# Substitutions in a nanobody designed against RelE

The target was the addiction module toxin RelE.

Target sequence: MTPRTQEKLRYAVAILETVQPIPTKFVKKLTNTDFYELRVSVDNEVRVILFAADNENINLASSVVLLNGFVKKSTKDYDKEITKAINILRRLL

Starting nanobody, numbered sequentially rather than by an antibody scheme: QLQLVESGGGLVQAGGSMRLSCAASRNSNVRIVGWHRQAPGKQRELVAKIIGRATDYADSVKGRFTISRDNTKNTVYLQMNSLKVEDTAVYYCAAISFRERQIYWGQGTQVTVSS

Modelled complex:
Amino acid sequence: MTPRTQEKLRYAVAILETVQPIPTKFVKKLTNTDFYELRVSVDNEVRVILFAADNENINLASSVVLLNGFVKKSTKDYDKEITKAINILRRLL
Amino acid sequence: QLQLVESGGGLVQAGGSMRLSCAASRNSNVRIVGWHRQAPGKQRELVAKIIGRATDYADSVKGRFTISRDNTKNTVYLQMNSLKVEDTAVYYCAAISFRERQIYWGQGTQVTVSS
């Protein structure tokens, strides 16, 4: 991950931690799933899958888990990345 | 801080049904919950888990057991149908707290299946 992308990730995480309600520029619900996406990109399509651990509504959750990151190339990437996110959570129990 | 209380266990005849409940003491921690069981002389094994809306089952119970959640009661259920003697065990619920970075376990509830 490039230094520029790392800076954008830190900024996006700082928004998650401090701003309510979380601006839709940064976080989008992935419809028909248990996940949200964190939008990290400025010039490219970097995403991180999020799980709101203690409330389905991310704006009400006290804990948000960052799971897999990826570069979005098409909408088909979401199915694969959501499956990876589920498998990450499955290993916790 | 998080407390999990299992209930619903007891004695049941083979072929019968039983529902276990796992009530969480706080409104926050029922999104990732698992049921485990431990039969005498065996290691504790995962039976079923629920992760948001996703469910997963051990092969030995697939088709017979169903895990579900009622968020309004902070309760997770295990519906057990077509019970067999080999299902006899102490059943434990477990929940993950990401805030506290630990897994919380209930006290366990005995399920005994008689032939």

All structures and binding outcomes described here were predicted in silico, and none was measured.

## 1. Candidate V30S

With V30S, the binder was predicted to bind the target more tightly than the starting design. In CDR1, valine had made no stable target contact, whereas serine grazed target A53. Binder H36 and A94 also came to rest against target L93, suggesting an indirect benefit through how the binder was seated. This candidate became the working design.

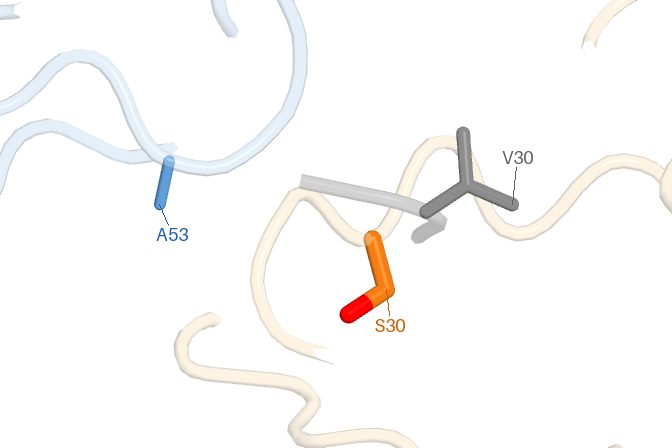
V30S beside target A53, with the old side chain in gray, the new one in orange and the target in blue. Each close-up shows one of several predicted models, with close polar atoms joined by dashes; the description keeps to bonds found in a majority of the models.

## 2. Candidate R31S

R31S made the modelled binder stick far less tightly. The CDR1 arginine had formed a salt bridge with target D34, hydrogen-bonded to the backbone of target A52 and packed against target F51, A53 and E56. Serine still touched target F51 and bonded to the A53 backbone, but apparently lacked the reach and charge for the rest. R31 was retained.

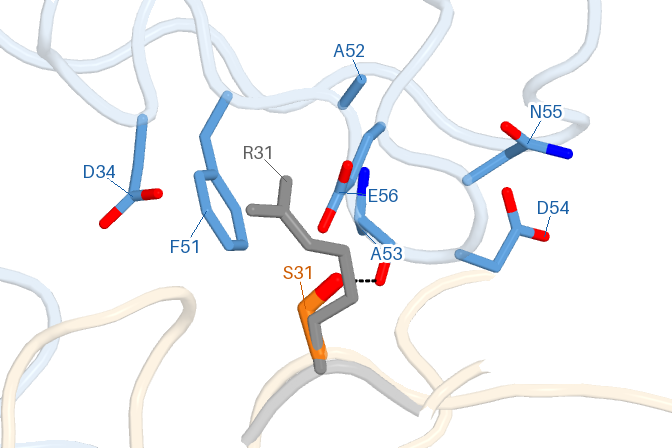
R31S with target D34, F51 and the stretch from A52 to E56.

## 3. Candidate I51L+I96E

Introducing I51L+I96E sharply lowered predicted binding. Binder I51 in CDR2 had lain against target L89 and R90, and I96 in CDR3 against target L92 and L93. The candidate could not be placed reliably on the target, so its contacts were unknown. A carboxylate beside leucines may have been costly, but neither substitution was tested alone, and both were dropped.

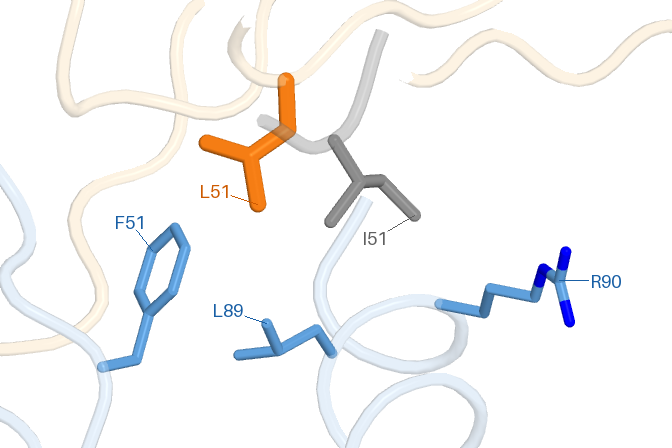
I51L laid onto the earlier design's pose, with target F51, L89 and R90.

## 4. Candidate A94D

Computed binding after A94D was worse than that of the working design. At the base of CDR3, both alanine and aspartate packed against target L93. The likely penalty was moving a charged group out of water and next to a hydrophobic side chain. Alanine stayed.

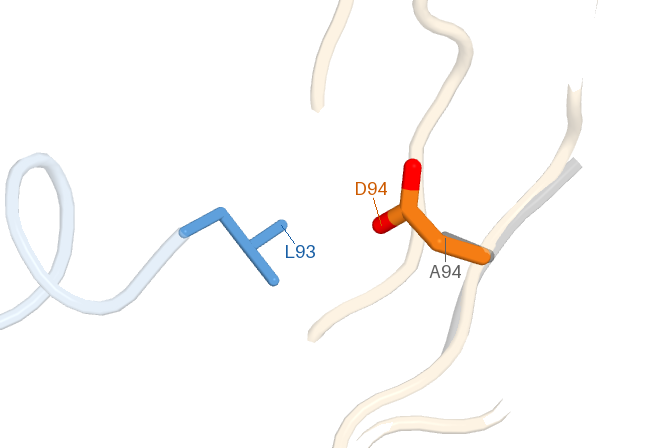
A94D next to target L93.

## 5. Candidate V33M+A54L

When V33M+A54L was applied, predicted binding went up. In CDR2, A54 had only brushed target D34, whereas leucine packed against I86, L89 and R90 on a target helix. Binder position 33 in CDR1 remained at the edge of target L93. Other contacts shifted, with binder I32 moving from target L93 to L92 and binder K49 gaining a hydrogen bond to the L92 backbone. The added helix packing was a plausible cause, although it was not isolated. Both substitutions entered the working design.

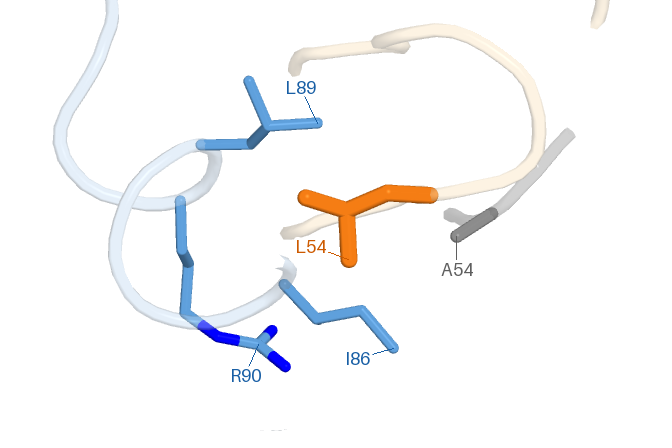
A54L with target I86, L89 and R90.

## 6. Candidate G52Y+L54I

With G52Y+L54I, the binder was predicted to bind far more loosely. In CDR2, G52 had lightly touched target D34 and F51. Tyrosine packed against target D34 and hydrogen-bonded to target E56, but binder R31 lost its salt bridge, possibly through crowding. Isoleucine at binder position 54 also gave up target L89. The pair was discarded.

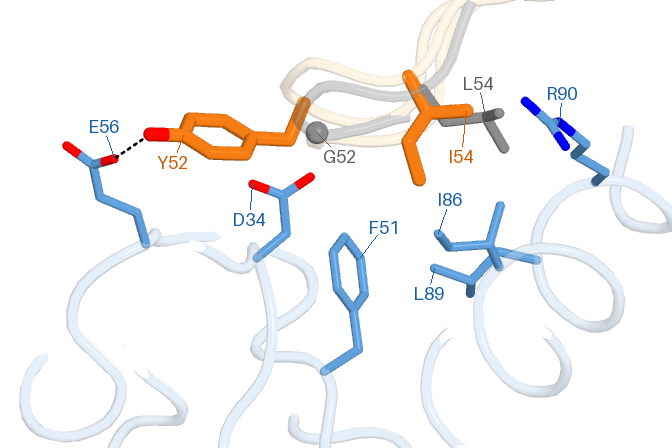
G52Y+L54I with target D34, F51, E56, I86, L89 and R90.

## 7. Candidate I32V+G52W

I32V+G52W made the modelled binder stick much less tightly. At CDR1 position 32, valine kept target L92 but exchanged target F51 for L93. Tryptophan reached target D34 and E56, while binder R53 lost its packing against target T33 and D34 and its hydrogen bond to the N32 backbone. Bulk at binder position 52 again appeared to gain contacts at a neighbor's expense. Neither substitution was kept.

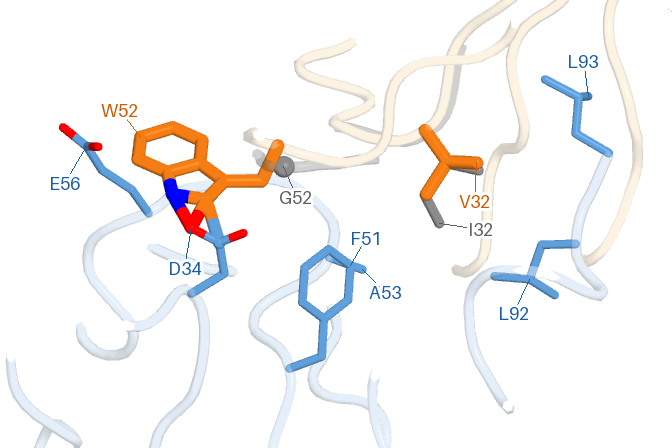
I32V+G52W with target D34, F51, E56, L92 and L93.

## 8. Candidate L54W+F98G

Introducing L54W+F98G lowered predicted binding. Tryptophan retained target I86 and R90 but missed L89, and binder D56 stopped packing against target R90. In CDR3, glycine left only glancing contacts in place of a ring that had covered target A53, V65 and L92. Either loss could have contributed, and the working design was unchanged.

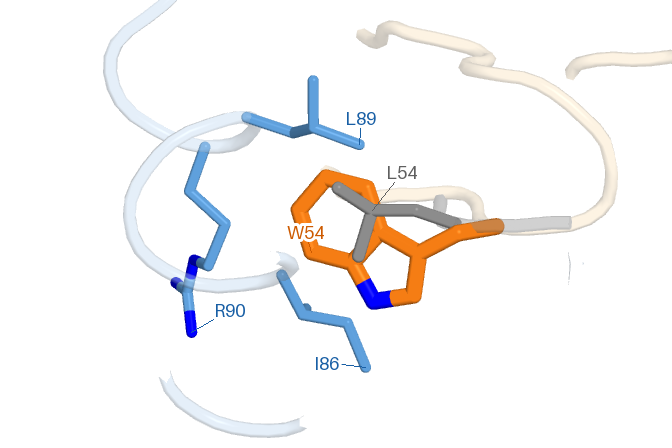
L54W with target I86, L89 and R90.

## 9. Candidate R31Q+M33N

Computed binding after R31Q+M33N was far worse than that of the working design. Glutamine preserved some packing and the backbone hydrogen bond with target A53, but lost the salt bridge to target D34 and the bond to target A52. Asparagine, like methionine, only skimmed target L93. The result was consistent with the need for arginine suggested by R31S, and the pair was rejected.

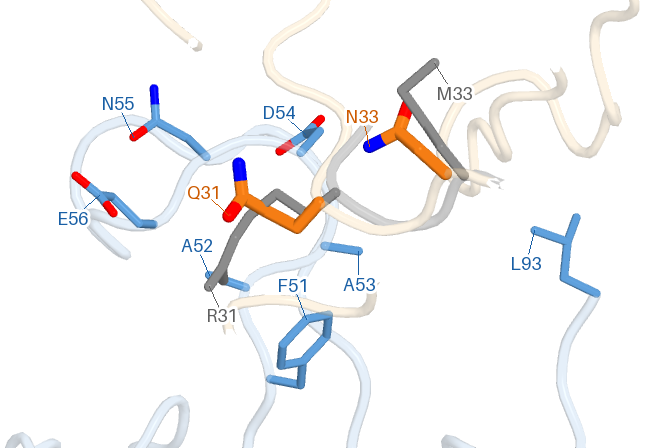
R31Q+M33N with target F51 through E56 and L93.

## 10. Candidate Q102R

When Q102R was applied, predicted binding stayed essentially flat. Neither side chain at this CDR3 position made a lasting target contact, so the added charge presumably had no partner. The working design kept Q102.

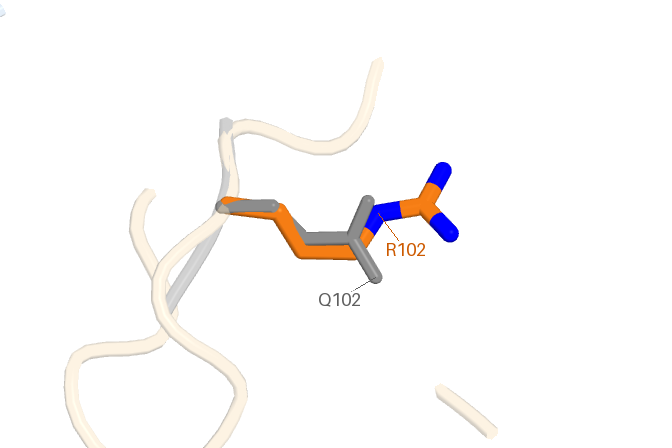
Q102R, with no target residue near enough to be drawn.

## 11. Candidate M33V+F98L

With M33V+F98L, the binder was predicted to bind more loosely. Where F98 had packed against target A53, V65 and L92, leucine only grazed target A53, S63 and V65, perhaps being too small for this surface. Binder position 33 remained marginal, although binder H36 lost contact with target L93. Neither substitution was carried forward.

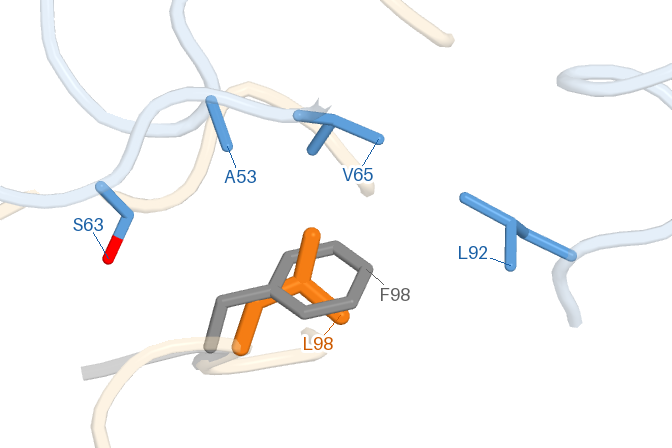
F98L with target A53, S63, V65 and L92.

## 12. Candidate R31V+R53T

R31V+R53T made the modelled binder stick far less tightly. Both arginines had formed salt bridges with target D34, and both bridges disappeared. Valine still lay against target F51 and A53 but no longer reached D54 through E56. In CDR2, threonine hydrogen-bonded to target D34 but lost target N32 and T33. The cost of R53T alone remained unknown, and both arginines were retained.

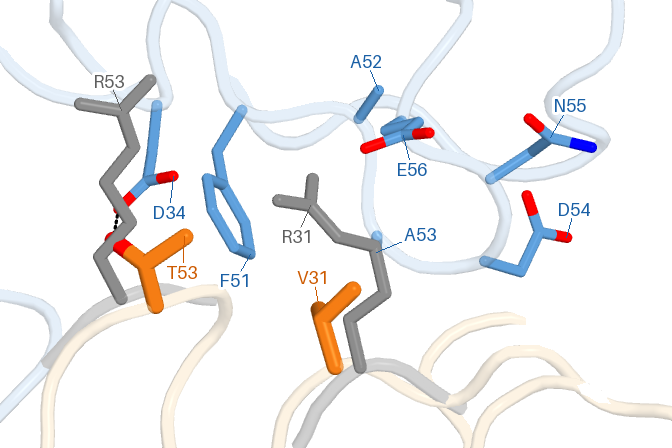
R31V+R53T with target D34 and F51 through E56.

## 13. Candidate F98W+I103T

Introducing F98W+I103T raised predicted binding. Tryptophan kept target A53 and V65 and packed against target S63 instead of L92, while binder R99 lost a backbone hydrogen bond to S63. Further along CDR3, threonine brushed target L93, as isoleucine had. The broader ring may have covered the target's strand surface better, but the contacts did not settle which substitution helped. Both joined the working design.

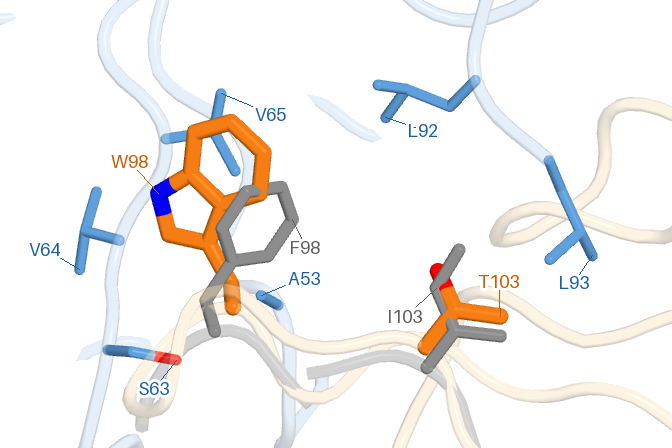
F98W+I103T with target A53, S63, V65, L92 and L93.

## 14. Candidate I51P+G52E

Computed binding after I51P+G52E was much worse than that of the working design. Binder I51 had bridged target F51 and L89, with G52 close to target D34. No dependable pose emerged, so any explanation was tentative: proline may have distorted CDR2, or glutamate may have been repelled by target D34. The pair was dropped.

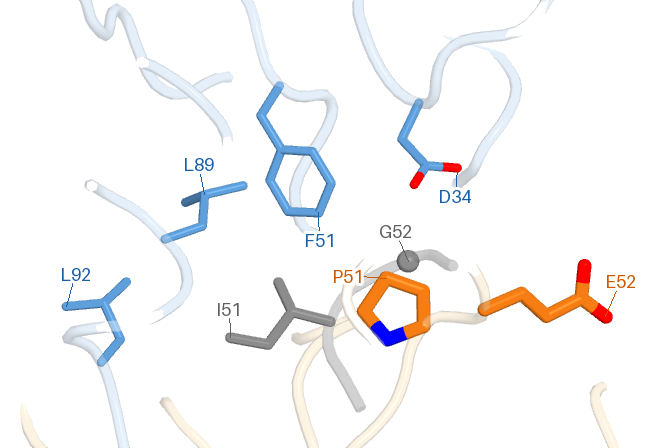
I51P+G52E with target D34, F51, L89 and L92.

## 15. Candidate S30V+T103I

When S30V+T103I was applied, predicted binding went down. Both substitutions restored starting residues, and their faint contacts with target A53 and L93, respectively, persisted. Binder W98 even gained target L92, so the contacts did not explain the decline, although it agreed with the earlier preference for S30. The working design was kept.

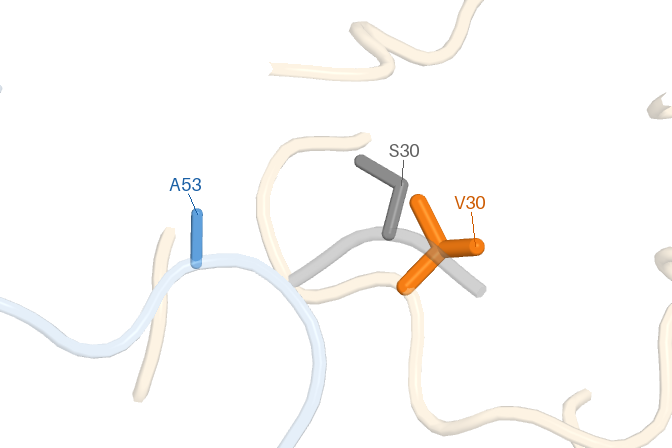
S30V beside target A53.

## 16. Candidate G52R

With G52R, the binder was predicted to bind far more loosely. Arginine packed against target D34, F51 and E56 and hydrogen-bonded to the target A52 backbone. However, binder R31 lost both its salt bridge to target D34 and its contact with target F51. This single substitution supported the inference that glycine left room for neighboring side chains, and G52 stayed.

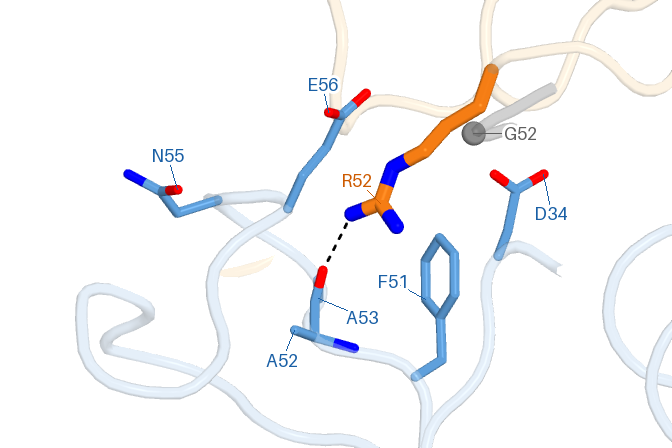
G52R with target D34, F51, A52 and E56.

## 17. Candidate S30D+D56I

S30D+D56I made the modelled binder stick much less tightly. Aspartate at binder position 30 brought a negative charge close to target D54. In CDR2, isoleucine still lay against target R90 but could not form the salt bridge that D56 had. Repulsion and the lost ion pair may both have contributed, and neither substitution was adopted.

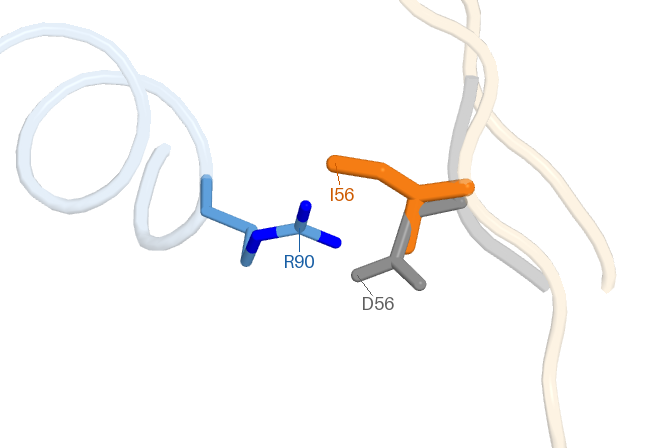
D56I next to target R90.

## Final design

The best design carried V30S+V33M+A54L+F98W+I103T. It was predicted to bind far better than the starting nanobody, and its interface was modelled with confidence.

Final sequence: QLQLVESGGGLVQAGGSMRLSCAASRNSNSRIMGWHRQAPGKQRELVAKIIGRLTDYADSVKGRFTISRDNTKNTVYLQMNSLKVEDTAVYYCAAISWRERQTYWGQGTQVTVSS

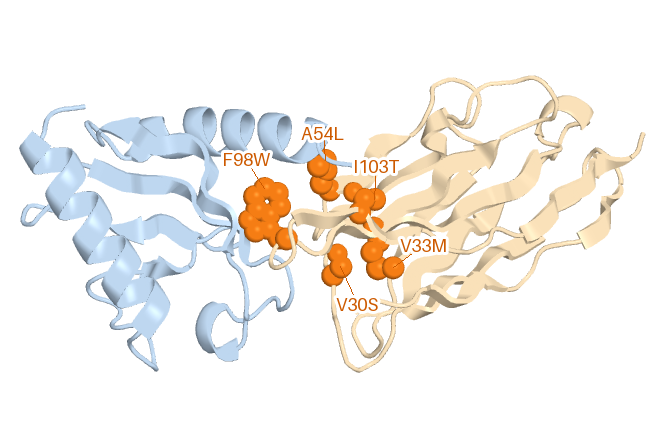
The final complex, with the target in pale blue, the binder in pale orange and side chains that differ from the start as orange spheres.

## What the predictions favored

Around target D34, the predictions favored long, positively charged side chains at binder position 31 and, less certainly, 53, with glycine at 52. Target F51 and the stretch from I86 to L93 were met by the aliphatic binder residues I32, I51, L54 and I96, while binder D56 paired with target R90. An aromatic ring at binder position 98 appeared to suit target A53 and V65, and serine was preferred to valine at binder position 30.

The clearest things to avoid in the binder were shortening R31, adding bulk at position 52 and placing aspartate at 94. Paired substitutions also argued, less directly, against acidic residues at 30 or 96, smaller side chains at 98 and loss of the charge at 56. New contacts did not improve predicted binding when they came at the expense of the arginines around target D34.